The binder, an antibody Fv, covered a surface of a DUF2750 domain-containing protein from Paracoccaceae. A long loop bearing both nonpolar and acidic side chains ran through this surface, flanked by helices.

Target sequence: MANDIDPAAMAEVLSLDPEDRYWYAVARIAAAGRMWVISGEEGVLMPLSPEGFEYLPVWPHRALAQAMADLNHSGAMAAEMTLDEFRAGWLHDLADAGLRIGICPGADGAFWDCGAEEFDTTLEEERSQV

Starting design: VH: EVQLVQSGAEVKKPGASVKVSCKASGYKFTFSVISWVRQAPGQRLEWMGYIELFFGFFKYNEKFTGRVTITRDTSASTAYMELSSLRSEDTAVYYCARKMNRFFKEGQKRQEYWGQGTLVTVSS VL: DIQMTQSPSSLSASVGDRVTITCRASQDISKYLNWYQQKPGKAPKLLLYYHSKLDSGVPSRFSGSGSGTDYTLTISSLQPEDFATYFCQQKFTPPITFGGGTKVEIK

Folding the sequences together gives this model.
Amino acid sequence: MANDIDPAAMAEVLSLDPEDRYWYAVARIAAAGRMWVISGEEGVLMPLSPEGFEYLPVWPHRALAQAMADLNHSGAMAAEMTLDEFRAGWLHDLADAGLRIGICPGADGAFWDCGAEEFDTTLEEERSQV
Amino acid sequence: EVQLVQSGAEVKKPGASVKVSCKASGYKFTFSVISWVRQAPGQRLEWMGYIELFFGFFKYNEKFTGRVTITRDTSASTAYMELSSLRSEDTAVYYCARKMNRFFKEGQKRQEYWGQGTLVTVSS
Amino acid sequence: DIQMTQSPSSLSASVGDRVTITCRASQDISKYLNWYQQKPGKAPKLLLYYHSKLDSGVPSRFSGSGSGTDYTLTISSLQPEDFATYFCQQKFTPPITFGGGTKVEIK
């Protein structure tokens, strides 16, 4: 159920510091086998961080991704990416282009990041720990 | 298609300010990073700062220490760079450059577009 | 700040020559390096990003290699339109910094 987090729970997640949001998101993405990205007419959003690296922002809930997409009134939409799709179609290209993963950014743009291959390894480790 | 058109050349006296505009067309304005770079005659390119337009944060080169301000007007699809307290060594061509905030899996599009440049001459 | 040292500062070459330009960073930049071409009176044009990836529309005679601190741009067979200044840019961390450029002139 893509929209099963309510506004109060969403605000609570967004109030976590970046490290806590990272582990919250990794656990949820690994368990659900999917994550959410921002997509617009011109493709999947790939912003630049304050530290100067380009990244794919990902969220564990549709509502979180949509709230972030709505910040600038661009009409961009949360889009589902399953881990199967990520591994089959994105992982190699992101790693080959030096693009990082930004995990559950908040409205202030703060988040923990990792490489695409490191992200996949972390998710698999989380999934194996029933 | 994608274009960045900058405001015209300017002649300024030391101590004045200059504000250069960069009007973007042919893309969704907020899906980009706008960078400002200058090139003095015979010198290397020098990065001044950028604005990431989707989330709305800025980064400045500290070498300009409070003299540079980057702003935008989203409704006009225009970015601005203002440099204050001008000195003769600020004489340069000022460029805006746009990096697309998107990724295509196949059939790559151009990653980066540049304005035509704006000559700013600072002389007494 | 990461200093970018580029060599040579200029070179003379003929159409058909293989041209090699080098760029050294003062610290490891993990392949976050771009190459640009600039002609007199014109804005720079991106050629390569992430050290070796061609921007759209850039001819395959341009190639990049390197890692760590040392990077190379190669033009395998120089064409008349390739006489220009070439420079590198690190995008590993702000402040973003550029090499001093290499002017490629007709012999």

Nothing was tested at the bench: the structures and all changes in binding were computed predictions. Binder residues carry H: or L: for the heavy or light chain and are numbered sequentially along each, rather than by an antibody scheme. Target residues have no prefix.

## Step 1: Heavy-chain positions 55, 101 and 103

H:F55L + H:N101T + H:F103M was predicted to weaken binding greatly and was discarded. In the starting design, H:F55 lay against L45, P47 and M68, while H:N101 and H:F103 made backbone-to-backbone hydrogen bonds with M46 and V44. H:F103 also reached nonpolar residues including W90 and L99. The variant had no reliable modelled placement, so the damage could not be traced to one mutation.

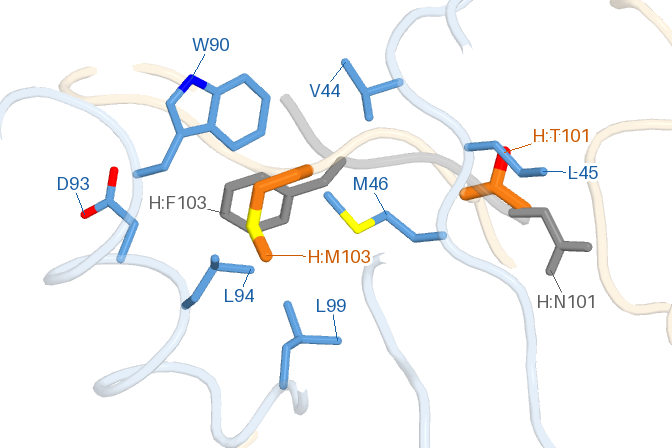
H:F103M and H:N101T near V44, M46 and W90, with old side chains gray, new ones orange and target residues blue. Dashes in these pictures mark polar contacts in a single prediction; the text goes by what most predictions agree on, which may be fewer bonds.

## Step 2: Heavy-chain positions 59, 100 and 101

A large predicted loss of binding followed H:K59Y + H:M100R + H:N101Y, which was also dropped. H:K59 had only grazed P50, and H:M100 had no lasting contact. Tyrosine may have been too bulky where H:N101 met M46 and P47, but the modelled complex was too uncertain to tell.

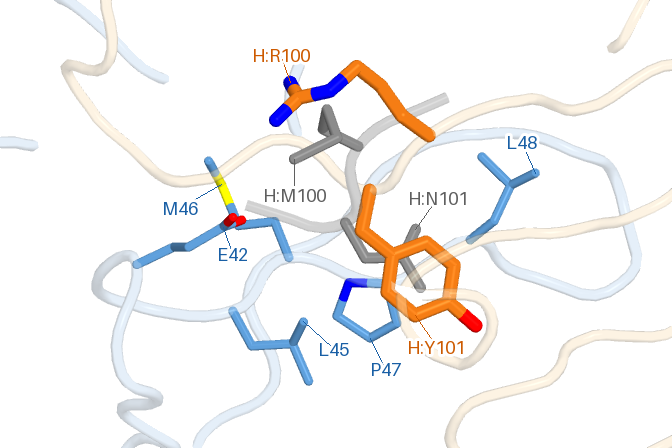
H:N101Y and H:M100R beside L45, M46 and P47.

## Step 3: Aromatics in both CDR3 loops

H:R102W + H:F103Y + L:I96W was predicted to strengthen binding and became the best design so far. H:R102 had formed a salt bridge with E42; tryptophan instead spread across I38, S39, G40 and E42 through L45. H:Y103 kept the backbone bond to V44 but lost contact with D93 and L94. L:W96 reached L48 and G52, where isoleucine had made no steady contact. The added buried surface probably outweighed the lost bridge, though each mutation's share was unknown.

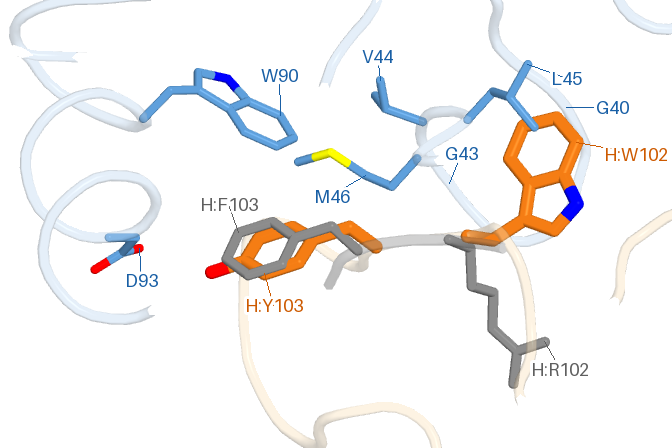
H:R102W and H:F103Y among G40, G43, V44, L45 and W90.

## Step 4: Heavy-chain positions 50, 54 and 55

With H:Y50K + H:F54Y + H:F55L, binding was predicted to weaken sharply, and the set was rejected. H:Y50 had rested on L48 and hydrogen-bonded to the backbone of S49 and P50, while the phenylalanines covered the patch around L45. Disturbing these neighbours together may have undermined CDR-H2, but no trustworthy arrangement emerged to show how.

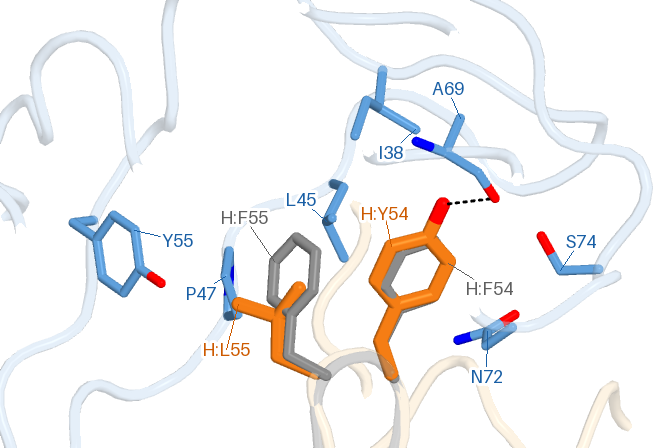
H:F54Y and H:F55L near I38, L45, P47 and N72.

## Step 5: Heavy-chain 55 and light-chain 50

The pair H:F55L + L:Y50W was predicted to weaken binding and was not kept. Leucine retained P47 but no longer reached L45 or M68, whereas L:W50 met D96, A97 and G98 just as tyrosine had. The poorer nonpolar fit at H:55 was therefore the likelier cause.

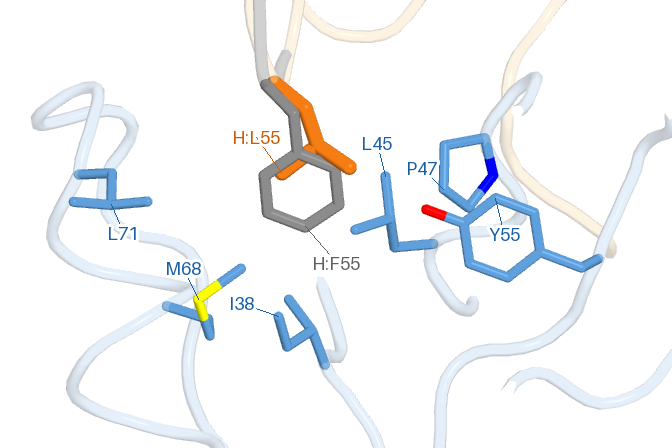
H:F55L with L45, P47 and M68.

## Step 6: Leucine in CDR-H3

On its own, H:N101L was predicted to strengthen binding, and it was carried forward. The backbone bond to M46 survived, and leucine added L45 to the existing contact with P47. A nonpolar side chain presumably suited these greasy neighbours better than an amide, which is costly to strip of water.

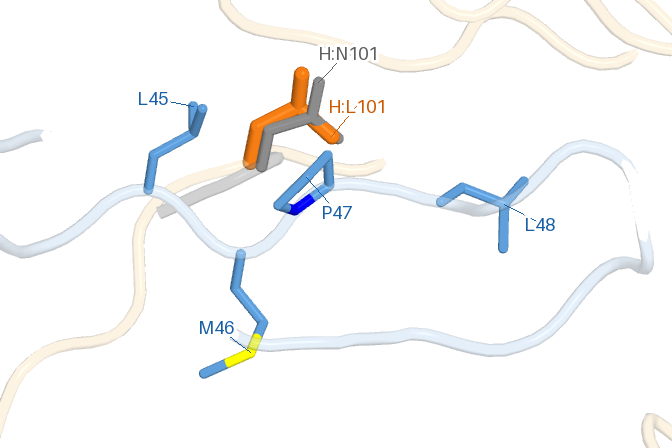
H:N101L beside L45, M46 and P47.

## Step 7: Heavy-chain positions 50, 52 and 54

H:Y50D + H:E52K + H:F54L was predicted to weaken binding severely and was set aside. It removed the tyrosine on L48, reversed a charge beside that leucine, and shrank the side chain touching I38, L45, A69 and A76. Lost aromatic surface was a plausible cause, although the new contacts could not be modelled with confidence.

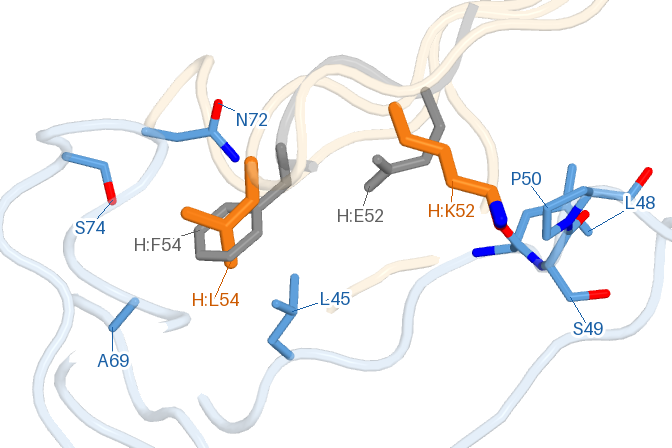
H:F54L and H:E52K near L45, L48, A69 and N72.

## Step 8: Heavy-chain positions 55, 104 and 105

Predicted binding was essentially unchanged by H:F55W + H:F104K + H:K105P, so the design from step 6 stood. Tryptophan kept the contacts of H:F55, added I38 and L71, and hydrogen-bonded to the M68 backbone. H:K104 stayed against E42 and G43, and H:P105 kept W90 while trading G89 for D93. The extra contacts brought no net predicted benefit, for no evident reason.

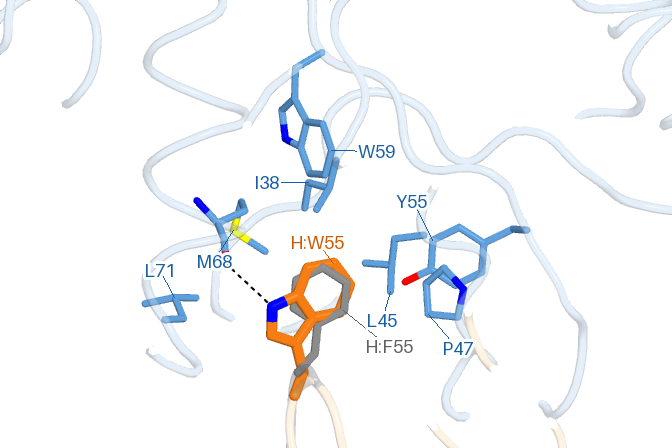
H:F55W among I38, L45, P47, M68 and L71.

## Step 9: Heavy-chain 54 and 101, light-chain 94

H:F54Y + H:L101G + L:P94Y was predicted to weaken binding and went no further. Glycine gave up L45, P47 and the M46 backbone bond, merely brushing V44. H:Y54 gained a hydrogen bond to the M68 backbone but lost I38, A69 and A76. L:Y94 added bonds to the backbone of P50 and G52. The new polar contacts apparently could not repay the losses around L45.

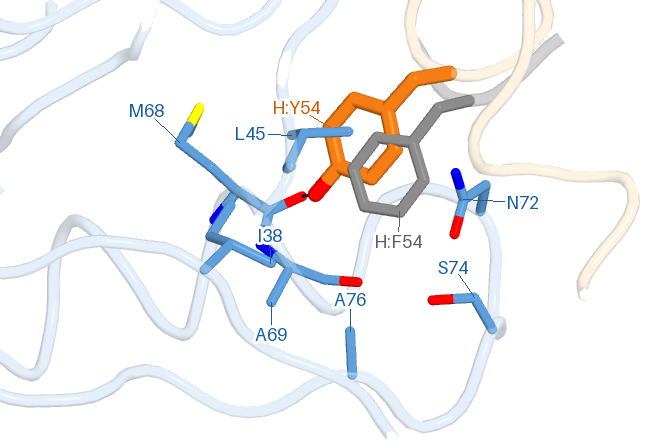
H:F54Y near I38, M68, A69 and N72.

## Step 10: Aspartates in both CDR1 loops

Binding was predicted to strengthen with H:F31D + L:S30D, which became the best design so far. H:F31 had leaned on S74 and A76, whereas aspartate only skimmed N72. Neither residue at L:30 contacted the target steadily. The contacts did not explain the gain.

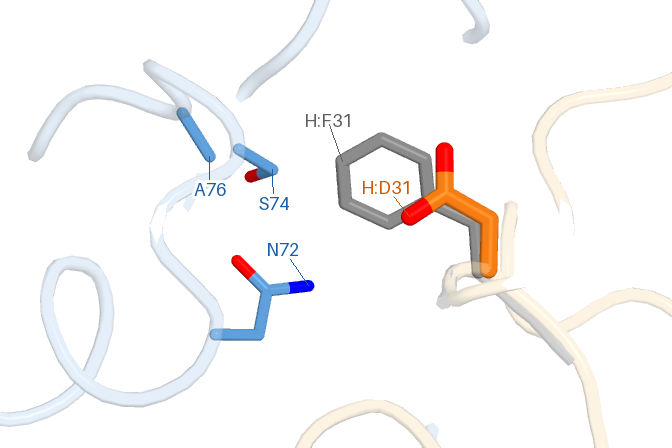
H:F31D near N72, S74 and A76.

## Step 11: Heavy-chain positions 54, 104 and 105

H:F54W + H:F104K + H:K105P was predicted to strengthen binding, and all three were retained. Tryptophan preserved the contacts with I38, L45, A69, N72 and A76 while hydrogen-bonding to the M68 backbone, combining what phenylalanine and tyrosine had offered separately. Nearby, H:T30 gained a bond to N72. H:K104 remained against E42 and G43, and H:P105 against W90. That pair had also appeared in the neutral step 8, which pointed to H:W54 without isolating its effect.

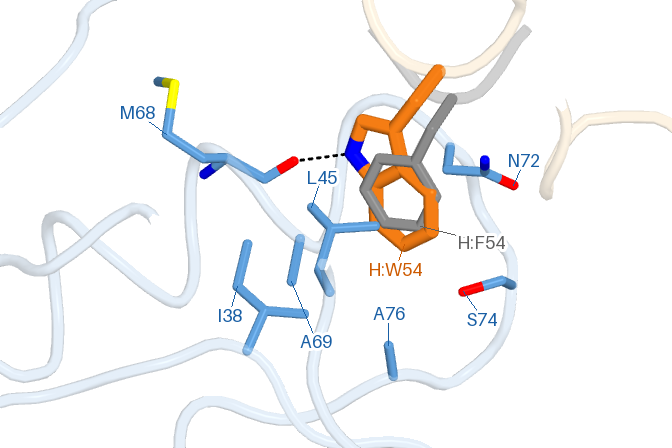
H:F54W with I38, L45, M68, A69 and N72.

## Step 12: Isoleucine in CDR-H2

H:F57I left predicted binding about the same and was not adopted. Isoleucine held P50 but let go of D108 and G109, while H:F55 picked up G109. The ring's longer reach seemed dispensable.

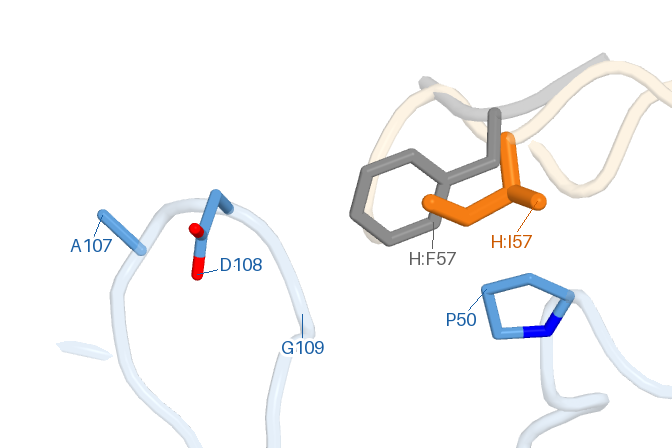
H:F57I near P50, D108 and G109.

## Step 13: Heavy-chain position 102

The single mutation H:W102L was predicted to weaken binding, so tryptophan stayed. Leucine still touched E42, G43 and L45 but lost I38, S39, G40 and V44. Nonpolar character alone appeared insufficient: glycines leave the loop's backbone exposed, and a broad, flat ring probably covered it better.

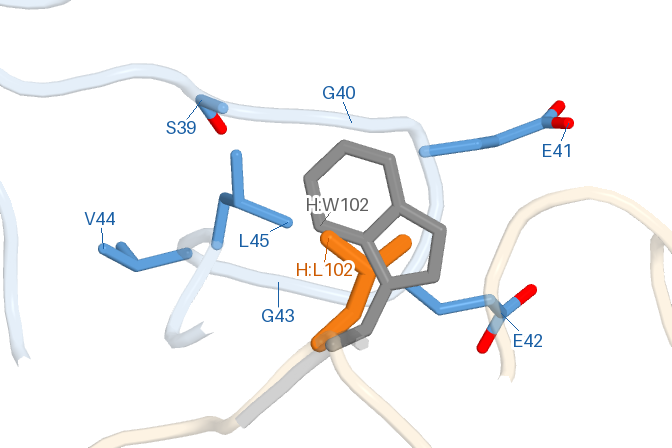
H:W102L along the loop from S39 to L45.

## Step 14: Threonine in CDR-L2

L:H51T made no appreciable difference to predicted binding and was left out. Neither histidine nor threonine had a persistent target contact, consistent with a position outside the interface.

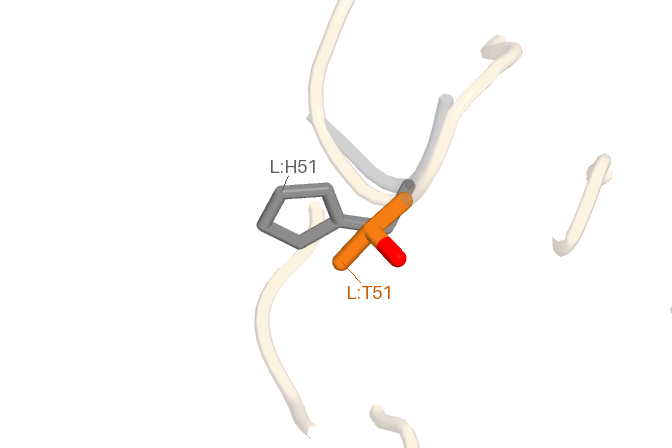
L:H51T, with no target residue close enough to be drawn.

## Step 15: Arginine in CDR-H3

For H:K99R, the prediction was of little change in binding, and lysine remained. Arginine preserved the salt bridge with E54 and added a hydrogen bond to the M46 backbone. Either positive side chain seemed to serve.

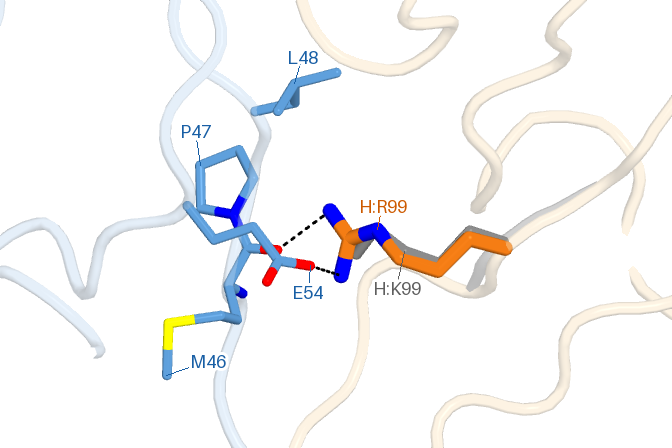
H:K99R near M46 and E54.

## What the predictions favored

The best design overall came from step 11 and was predicted to bind far more strongly than the start, with a confidently modelled interface. It carried H:F31D + H:F54W + H:N101L + H:R102W + H:F103Y + H:F104K + H:K105P + L:S30D + L:I96W.

Final design: VH: EVQLVQSGAEVKKPGASVKVSCKASGYKFTDSVISWVRQAPGQRLEWMGYIELWFGFFKYNEKFTGRVTITRDTSASTAYMELSSLRSEDTAVYYCARKMLWYKPEGQKRQEYWGQGTLVTVSS VL: DIQMTQSPSSLSASVGDRVTITCRASQDIDKYLNWYQQKPGKAPKLLLYYHSKLDSGVPSRFSGSGSGTDYTLTISSLQPEDFATYFCQQKFTPPWTFGGGTKVEIK

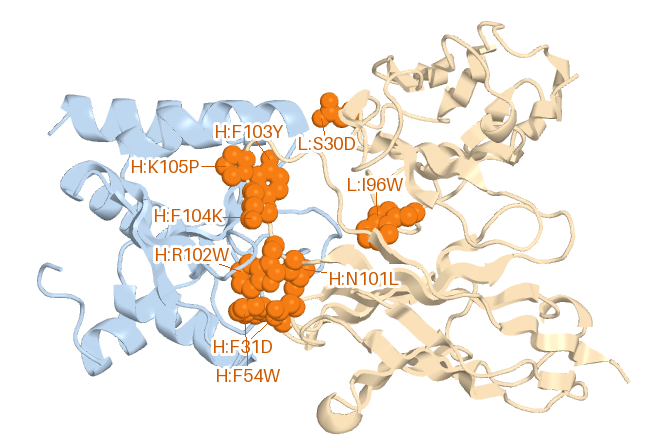
The whole final complex, with the target pale blue, the binder pale orange and side chains that differ from the start as orange spheres.

The predictions favored nonpolar cover around L45: leucine at H:101, a broad tryptophan at H:102, tryptophan at H:54 and an aromatic at H:55. Backbone bonds from H:101 and H:103 anchored CDR-H3 to M46 and V44, with the ring of H:Y103 against W90. H:Y50 and L:W96 covered L48. Positive side chains at H:99, H:110 and L:53 paired with the acidic E54 and D96, while H:57 and L:51 tolerated the substitutions tried.

The changes to avoid were shrinking H:102 and, on the evidence of combined mutations, shrinking H:55 or H:101 or replacing H:Y50 with a charged residue. In these models, extra hydrogen bonds were no substitute for a close nonpolar fit.